Researcher: The target is a diguanylate cyclase from Klebsiella: MSKLLCDIDHFKRINDKYGHFQGDLVIQYVAGVLQDQVRRDDIVARTGGEEFALLLSDVGQQQAQLIAKRTRQTIINPGDVSSRVKLPESVTISIGLATTEDPKTV

The starting antibody Fv, numbered sequentially along each chain, is: VH: QVQLVQSGAEVKKPGASVKVSCKASGYTFTFYSMHWVRQAPGQGLEWIGYITSADGKPYYNQKFKNRVTMTRDTSTSTAYMELSRLRSEDTAVYYCARFGNSGFILYATFDIWGQGTTLTVSS VL: DIQMTQSPSSLSASVGDRVTITCKASQSVKFFGEDILNWYQQKPGKAPKLLIYAASRLQSGVPSRFSGSGSGTDFTLTISPVQAEDFATYYCQQLYGNTVTFGAGTKLELK

Co-folded model of the target and the binder:
């Protein structure tokens, strides 16, 4: 099992500069991308104001790192920016990784 | 299916308080902010305020700032609006509305509304 | 706050007509190339229903006889051809400035 701890970079500045309505859309945007990155048995949860957790079943450290990289890349490059998030700057996230592997019986 | 279900009609006397509930289902409650709007009989729509999705912090239309309290309970996916020191002018239908949309492409809309809660304030 | 001036306050039409409702913002509602301007339909005793968002984009499930146009401060909702179920009140809404403002509404009535 792996856990990804996601935090939206500079979220306070986004709110201060663009307002709370835009900050809420950023939350929805990040949430939507995170939900698209997980499988049916995986969990996406809010753990704080701009923090999310992904609980990935049957995922080891290497696969979790690939998922984290893909997730960061997707959030920065959402495709048609004018139709996804209405900001003049890219949204970025920071991801911490923790993997718990069951010890093999020896 | 996405829906917002509000508490039932209320009749109050001037000076009392009312607390309206709005229960969300069919989506992840904490990913969307919740707005409150009212409509007096024969009148237009008036925005009261909202609770952010980020930290559940309320922001109020200045007109209501001293009389309204908005809260949420994430464990029951329910938003609340309490209006105190009621006046006859507070007679209206009160709506909750979800901010944003349910698609991949994001816009500032109220895409899902509750059915409304009728409040009557009379002596 | 951004004020929304909606006109006319009411109008009468027959089924099959083309009707136009206007909405004017006291300042631009354009945010990086998109107008934060929506249109809602409301029937008596019912909650408003989203028709048009971002000035001109049709909400899913809304008939194509509804269209929105305009930019910046001046916006138009067009219904063509009007159907029996379209007799209702229509509201414009802005969400640009961290507040929510609705127009006063336009009641569309059967002639």
């Amino acid at each position: 099992m792996s856990k990804l701890l996601c935090d939206i970079d500079h979220f306070k500045r986004i709110n201060d500069k663009y307002g709370h309505f835009q900050g809420d859309l950023v939350i929805q945007y990040v949430a939507g991308v995170l939900q698209d990155q997980v499988r049916r048995d995986d969990i996406v949860a809010r753990t704080g104001g701009e923090e999310f957790a992904l609980l990935l079943s049957d995922v080891g450290q290497q696969q979790a790192q690939l998922i984290a990289k893909r997730t960061r890349q997707t959030i920065i490059n959402p495709g048609d920016v004018s139709s996804r998030v209405k900001l003049p700057e890219s949204v970025t996230i920071s991801i911490g990784l923790a993997t718990t592997e069951d010890p093999k019986t020896v | 299916q996405v829906q917002l279900v509000q508490s039932g009609a209320e009749v109050k006397k001037p000076g009392a308080s009312v607390k309206v509930s709005c229960k969300a289902s069919g989506y992840t409650f904490t990913f969307y902010s919740m707005h409150w709007v009212r409509q007096a009989p024969g009148q237009g729509l008036e925005w009261i305020g909202y609770i952010t999705s980020a930290d559940g912090k309320p922001y109020y239309n200045q007109k209501f700032k001293n009389r309204v309290t908005m809260t949420r309970d994430t464990s029951t996916s329910t938003a609340y609006m309490e209006l105190s020191r009621l006046r006859s002018e507070d007679t209206a239908v009160y709506y909750c509305a979800r901010f944003g949309n349910s698609g991949f492409i994001l816009y500032a809309t109220f895409d899902i509304w509750g059915q409304g809660t009728t409040l009557t304030v009379s002596s | 706050d951004i004020q929304m001036t909606q006109s006319p306050s009411s109008l009468s039409a027959s089924v099959g007509d083309r009707v136009t409702i206007t909405c004017k913002a006291s300042q631009s509602v354009k945010f990086f190339g998109e107008d934060i301007l929506n249109w809602y339909q409301q029937k008596p005793g019912k909650a408003p229903k989203l028709l048009i968002y971002a000035a001109s984009r049709l909400q899913s499930g809304v008939p194509s006889r509804f269209s929105g146009s305009g930019s910046g401060t001046d916006f138009t909702l067009t219904i063509s051809p009007v159907q029996a179920e379209d007799f209702a009140t229509y509201y414009c809404q802005q969400l640009y400035g961290n507040t929510v403002t609705f127009g006063a509404g336009t009641k569309l009535e059967l002639k």

Modeller: Every structure and binding effect here is computed rather than measured.

Researcher: Does the variant with heavy-chain Leu106Asp and Tyr107His lose affinity?

Modeller: Yes, predicted affinity falls sharply. Leu106 lies against target Leu25, Gln28, Tyr29 and Val85, with a backbone hydrogen bond to Arg84. Aspartate only grazes Arg84 and Val85, while position 107 makes little contact either way. A charge probably suits this largely hydrophobic patch poorly, though the two mutations aren't separated.

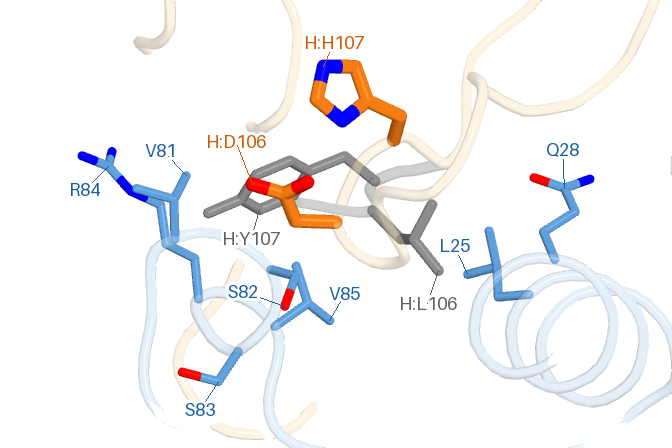
Heavy-chain Leu106Asp and Tyr107His near target Leu25 and Val85, with old side chains gray, new ones orange and target residues blue. Dashes in these pictures mark polar contacts in a single prediction; only those that persist from model to model count as bonds in the text.

Researcher: Would the antibody bind better or worse after heavy-chain Phe99Leu and Leu106Gln?

Modeller: Far worse, by prediction. Leu99 keeps target Leu25 and Gln28 but loses Phe21 and Asp24, and Gln106 merely brushes the surface. Both mutations give up hydrophobic packing, so either could be responsible.

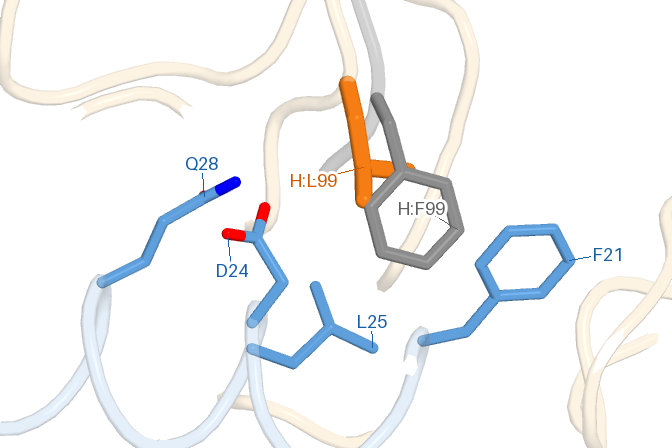
Heavy-chain Phe99Leu beside target Phe21, Asp24 and Leu25.

Researcher: Would heavy-chain Ser33His with Tyr59His be worth keeping?

Modeller: No, predicted binding declines steeply. Ser33 hydrogen-bonds to target Asp24, and Tyr59 to target His20. The variant can't be placed reliably, so crowding by histidine at the small serine site is only a guess.

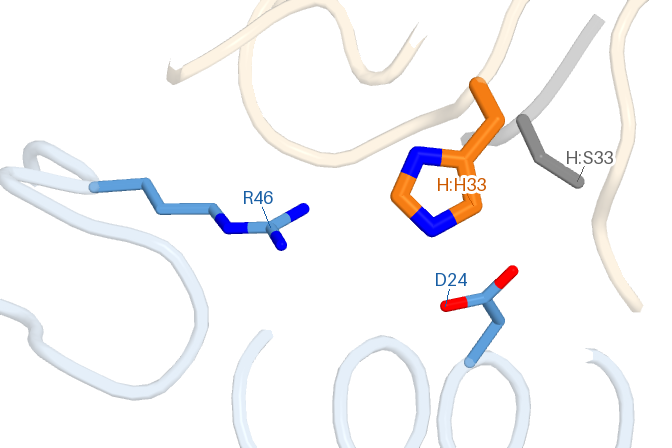
Heavy-chain Ser33His with target Asp24 and Arg46.

Researcher: Do heavy-chain Phe31Trp and Tyr50Ala improve binding, or are they a liability?

Modeller: They're a large predicted liability. Trp31 keeps target Ala31, Gln35 and Arg46, trading Phe52 for Val44. Ala50 still meets target Phe21, but without a ring to offer. Heavy-chain Ser33 also loses its bond to target Asp24, so the cost may be spread around.

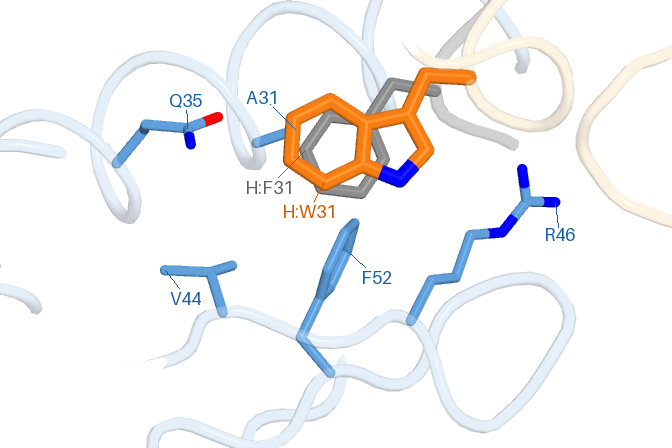
Heavy-chain Phe31Trp among target Ala31, Val44, Arg46 and Phe52.

Researcher: Does light-chain Leu95Gln cost affinity?

Modeller: Yes, computed affinity drops. Both residues touch target Phe21, but a polar amide is probably a poorer partner for that ring. Heavy-chain Ser33 and Phe99 also lose their hold on target Asp24.

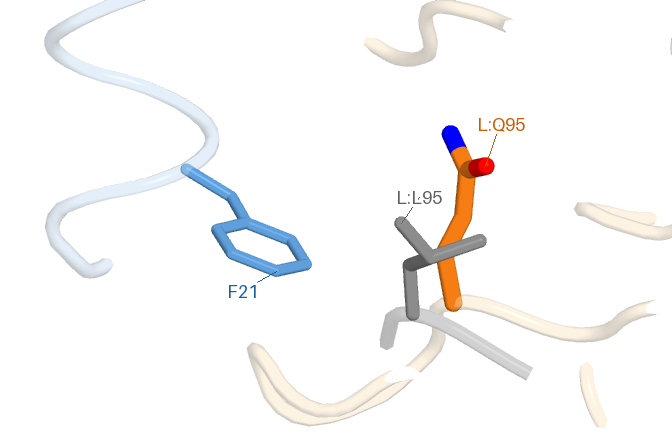
Light-chain Leu95Gln beside target Phe21.

Researcher: Is binding better or worse after heavy-chain Phe31Asn?

Modeller: Worse, the prediction says. Phenylalanine spans target Ala31, Gln35, Arg46 and Phe52, whereas asparagine reaches only Ala31. New contacts elsewhere don't compensate, suggesting this site wants a large nonpolar side chain.

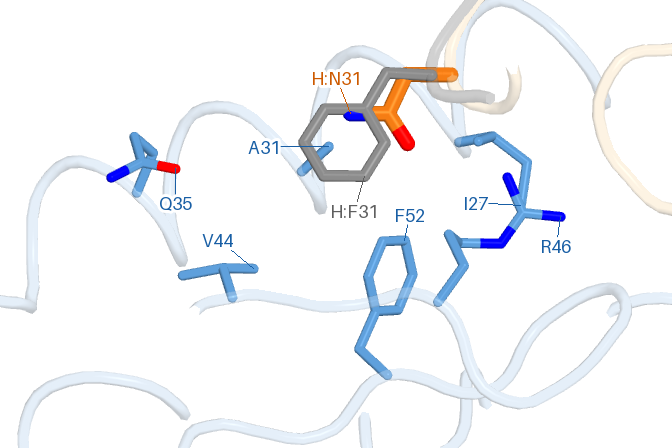
Heavy-chain Phe31Asn with target Ala31, Gln35, Arg46 and Phe52.

Researcher: If heavy-chain Tyr50Phe and light-chain Asn98Asp were adopted, would they be worth keeping?

Modeller: Yes, predicted binding improves, and this becomes the running best. Phe50 keeps target Phe21 and adds His20. Asp98 retains asparagine's hydrogen bonds to the backbone of target His20 and Phe21, and now rests against both. A carboxylate may accept those bonds better, but neither mutation can be credited alone.

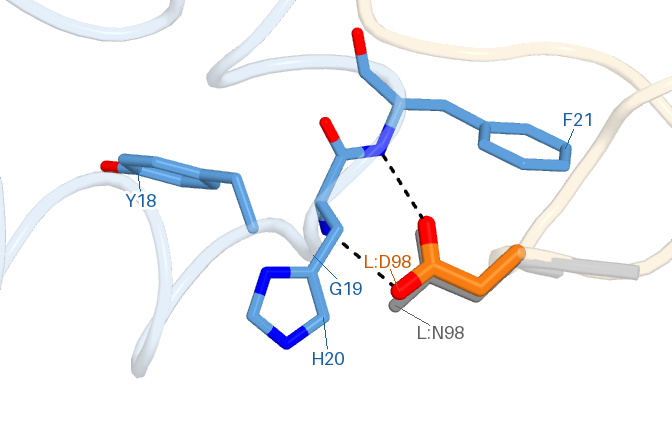
Light-chain Asn98Asp beside target Gly19, His20 and Phe21.

Researcher: On that new background, are heavy-chain Tyr32Asp and light-chain Glu34Gln an improvement or a liability?

Modeller: A severe predicted liability. Tyr32 sits against target Gln28, and Glu34 against target Lys86. Removing a ring and a complementary charge could both hurt, but there's no dependable pose to check.

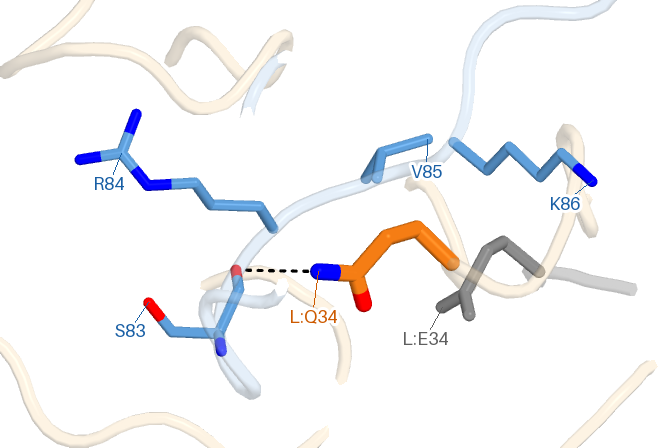
Light-chain Glu34Gln near target Lys86.

Researcher: Does heavy-chain Ser53Ala with light-chain Asp98Leu lose affinity?

Modeller: Yes, a large loss is predicted, and the binding position becomes uncertain. Alanine lacks the hydroxyl that bonds to target Asp24, and leucine's side chain can't hydrogen-bond to the target backbone at His20 and Phe21. This trial can't apportion the damage.

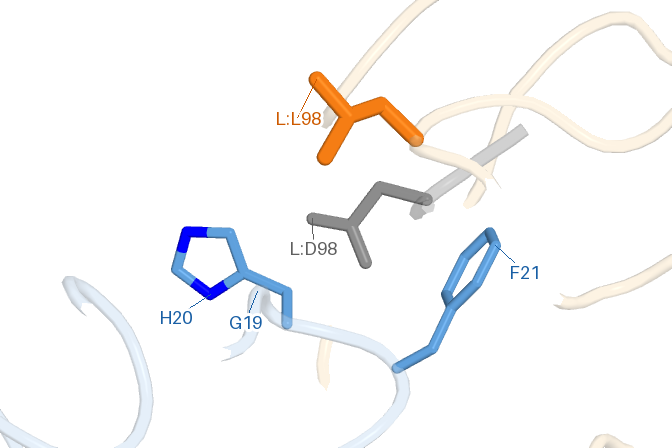
Light-chain Asp98Leu with target Gly19, His20 and Phe21.

Researcher: Would the antibody bind better or worse after heavy-chain Ser53Thr alone?

Modeller: Better, as modelled, so the mutation joins the running best. Serine hydrogen-bonds to target Asp24 and, through its backbone, to Arg46, yet threonine holds no consistent contact. Neighbouring heavy-chain Ala54 gains packing against target Arg46 and loses Phe11. The contacts don't explain the gain.

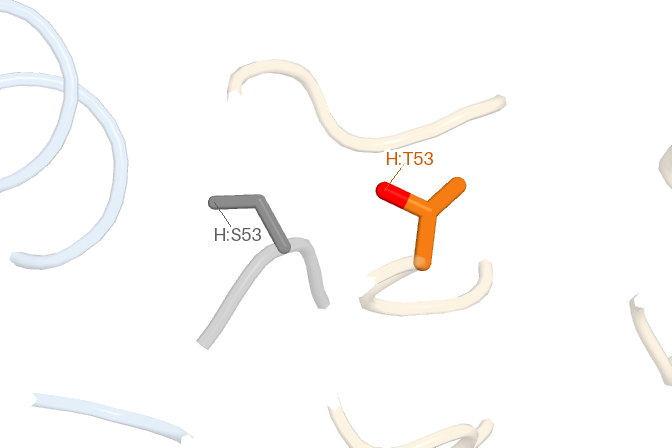
Heavy-chain Ser53Thr, with the old binder laid onto the new pose.

Researcher: Would heavy-chain Leu106Trp plus light-chain Val100Ile be worth adopting?

Modeller: No, expected binding falls far below the running best. Position 106 shifts from target Leu25, Tyr29 and Val85 to Gln22, Val26, Leu87 and Pro88. Ile100 still meets target Phe21, but light-chain Leu95 loses that contact, so the added bulk may disturb the fit.

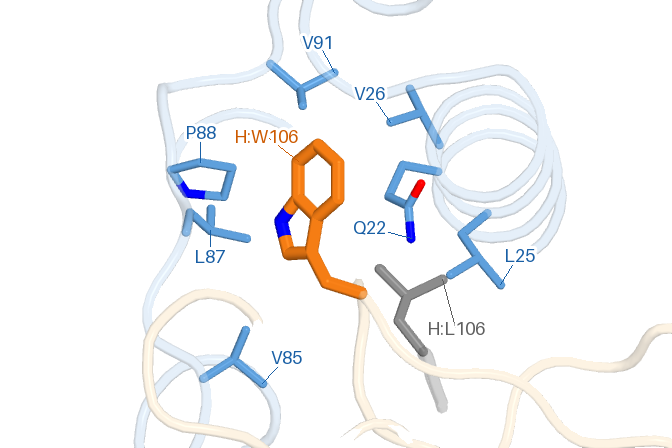
Heavy-chain Leu106Trp near target Gln22, Val26 and Leu87, with the old binder overlaid on the new pose.

Researcher: Do heavy-chain Ala54Ser and light-chain Leu95Arg help binding or hinder it?

Modeller: They're predicted to hinder it greatly, leaving no trustworthy pose. Ala54 contacts target Arg46, and Leu95 target Phe21. Arginine, like glutamine earlier, may be too polar beside that ring, though the serine could contribute.

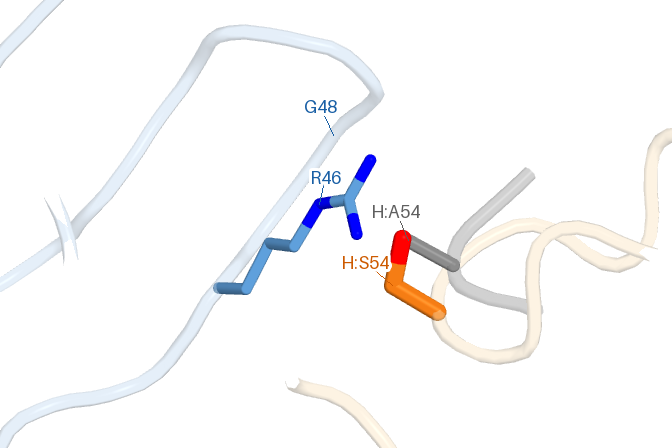
Heavy-chain Ala54Ser near target Arg46 and Gly48.

Researcher: Does heavy-chain Leu106Trp by itself lose affinity?

Modeller: No, predicted affinity is roughly preserved, and the running best keeps leucine. Tryptophan gives up target Leu25 but still covers Tyr29 and Val85, so another hydrophobic residue seems tolerable. The earlier loss therefore points to light-chain Val100Ile, alone or combined with tryptophan.

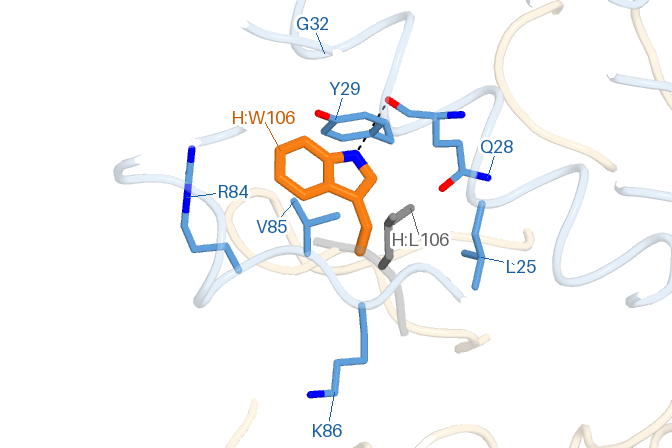
Heavy-chain Leu106Trp beside target Leu25, Tyr29 and Val85.

Researcher: Would binding be better or worse with heavy-chain Ala108Tyr and light-chain Asp98Ile?

Modeller: Much worse in the prediction, and the antibody sits differently. Ala108 only skims target Leu25, whereas Tyr108 hydrogen-bonds to target Arg70 and Thr74. Ile98 loses the bonds to target His20 and Phe21, ending up near Lys69 and Gln73. Losing that anchor, adding bulk, or both may displace the binder.

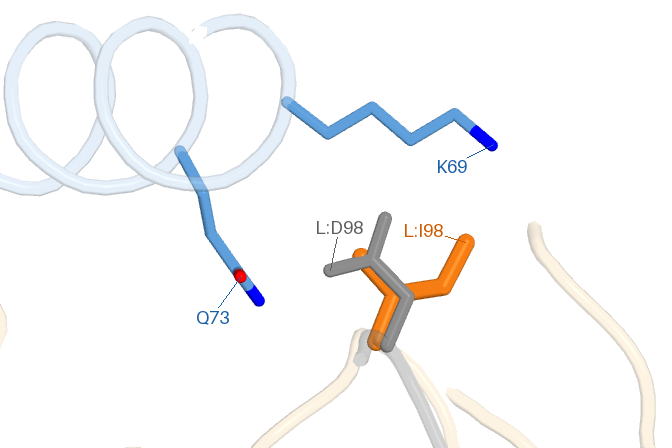
Light-chain Asp98Ile near target Lys69 and Gln73, with the old binder overlaid on the new pose.

Researcher: Are heavy-chain Phe31Ala and Tyr107Glu worth keeping?

Modeller: No, computed binding declines heavily, and no reliable placement emerges. Alanine presumably can't fill Phe31's site against target Ala31, Gln35, Val44, Arg46 and Phe52. Tyr107 hardly reaches target Leu25, but a charge there might also cost something.

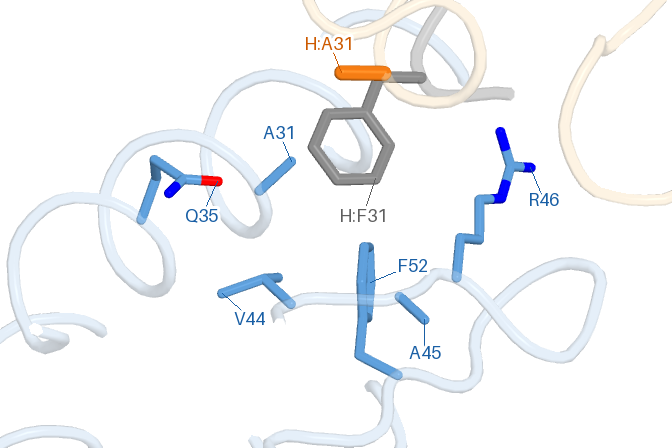
Heavy-chain Phe31Ala among target Val44, Arg46 and Phe52.

Researcher: Does heavy-chain Phe31His with light-chain Phe31Trp improve binding, or is it a liability?

Modeller: It's a major modelled liability. The histidine retains only target Ala31 and Arg46. The tryptophan keeps target Tyr18 and Gln22, but light-chain Asp98 loses its bond to target Phe21. Histidine's smaller, more polar ring is one plausible cause.

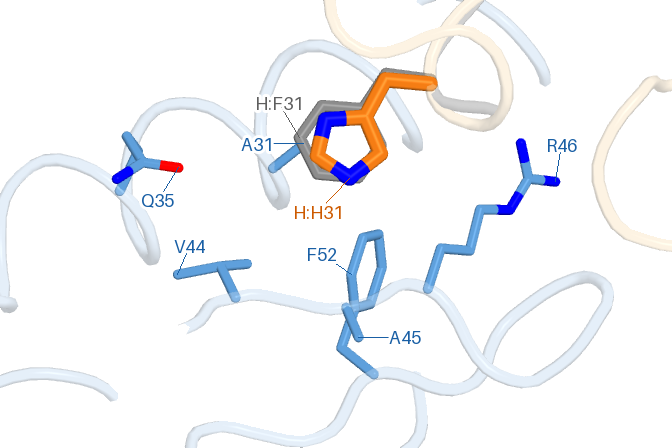
Heavy-chain Phe31His with target Ala31, Gln35 and Arg46.

Researcher: Is affinity lost with heavy-chain Phe31Leu and Ser33Ala?

Modeller: Yes, the predicted loss is large. Leucine drops target Gln35, Val44 and Phe52, hinting that shape matters alongside hydrophobicity. Alanine also forfeits the hydrogen bond to target Asp24, so either mutation may be at fault.

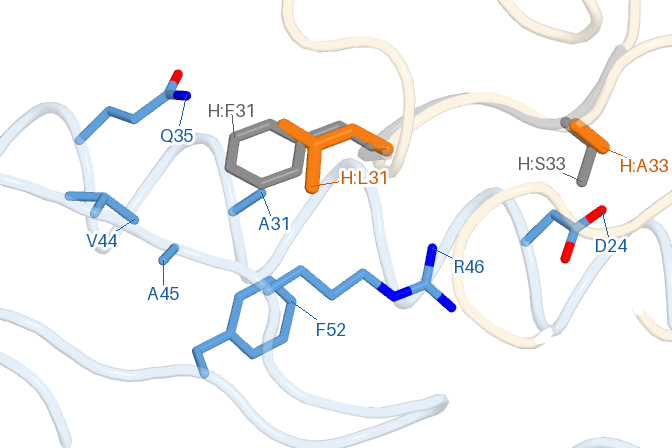
Heavy-chain Phe31Leu and Ser33Ala with target Asp24, Arg46 and Phe52.

Researcher: Which design is best overall?

Modeller: The one carrying heavy-chain Tyr50Phe and Ser53Thr with light-chain Asn98Asp. It has a confidently modelled interface and is predicted to bind far better than the start: VH: QVQLVQSGAEVKKPGASVKVSCKASGYTFTFYSMHWVRQAPGQGLEWIGFITTADGKPYYNQKFKNRVTMTRDTSTSTAYMELSRLRSEDTAVYYCARFGNSGFILYATFDIWGQGTTLTVSS VL: DIQMTQSPSSLSASVGDRVTITCKASQSVKFFGEDILNWYQQKPGKAPKLLIYAASRLQSGVPSRFSGSGSGTDFTLTISPVQAEDFATYYCQQLYGDTVTFGAGTKLELK

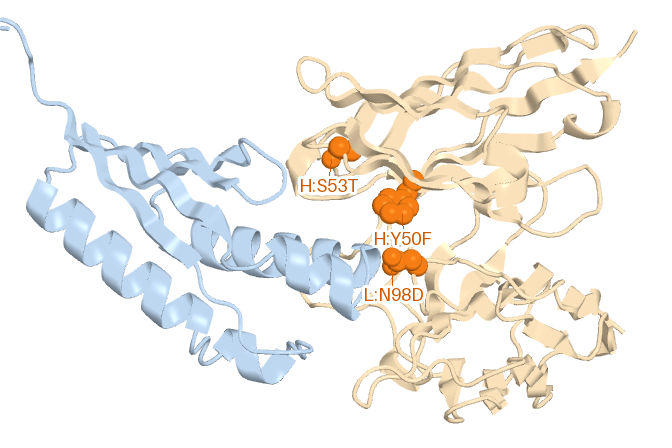
The final complex, with the target pale blue, the binder pale orange and mutated side chains as orange spheres.

Researcher: What does this target want from a binder?

Modeller: The predictions favor phenylalanine at heavy-chain 31, against target Val44, Arg46 and Phe52, and a hydrophobic residue at heavy-chain 106, over target Tyr29 and Val85. They also favor nonpolar surroundings for target Phe21, supplied by heavy-chain Phe50 and Phe99 and light-chain Leu95 and Val100.

The favored polar partners are heavy-chain Ser33 for target Asp24, light-chain Asp98 for the target backbone at His20 and Phe21, and light-chain Glu34 for a salt bridge with target Lys86. Threonine is preferred at heavy-chain 53, for unclear reasons.

The predictions argue most directly against polar replacements at heavy-chain 31 and light-chain 95. Less cleanly, the paired mutations warn against polarity at heavy-chain 106, extra bulk at light-chain 100, and removing those polar partners.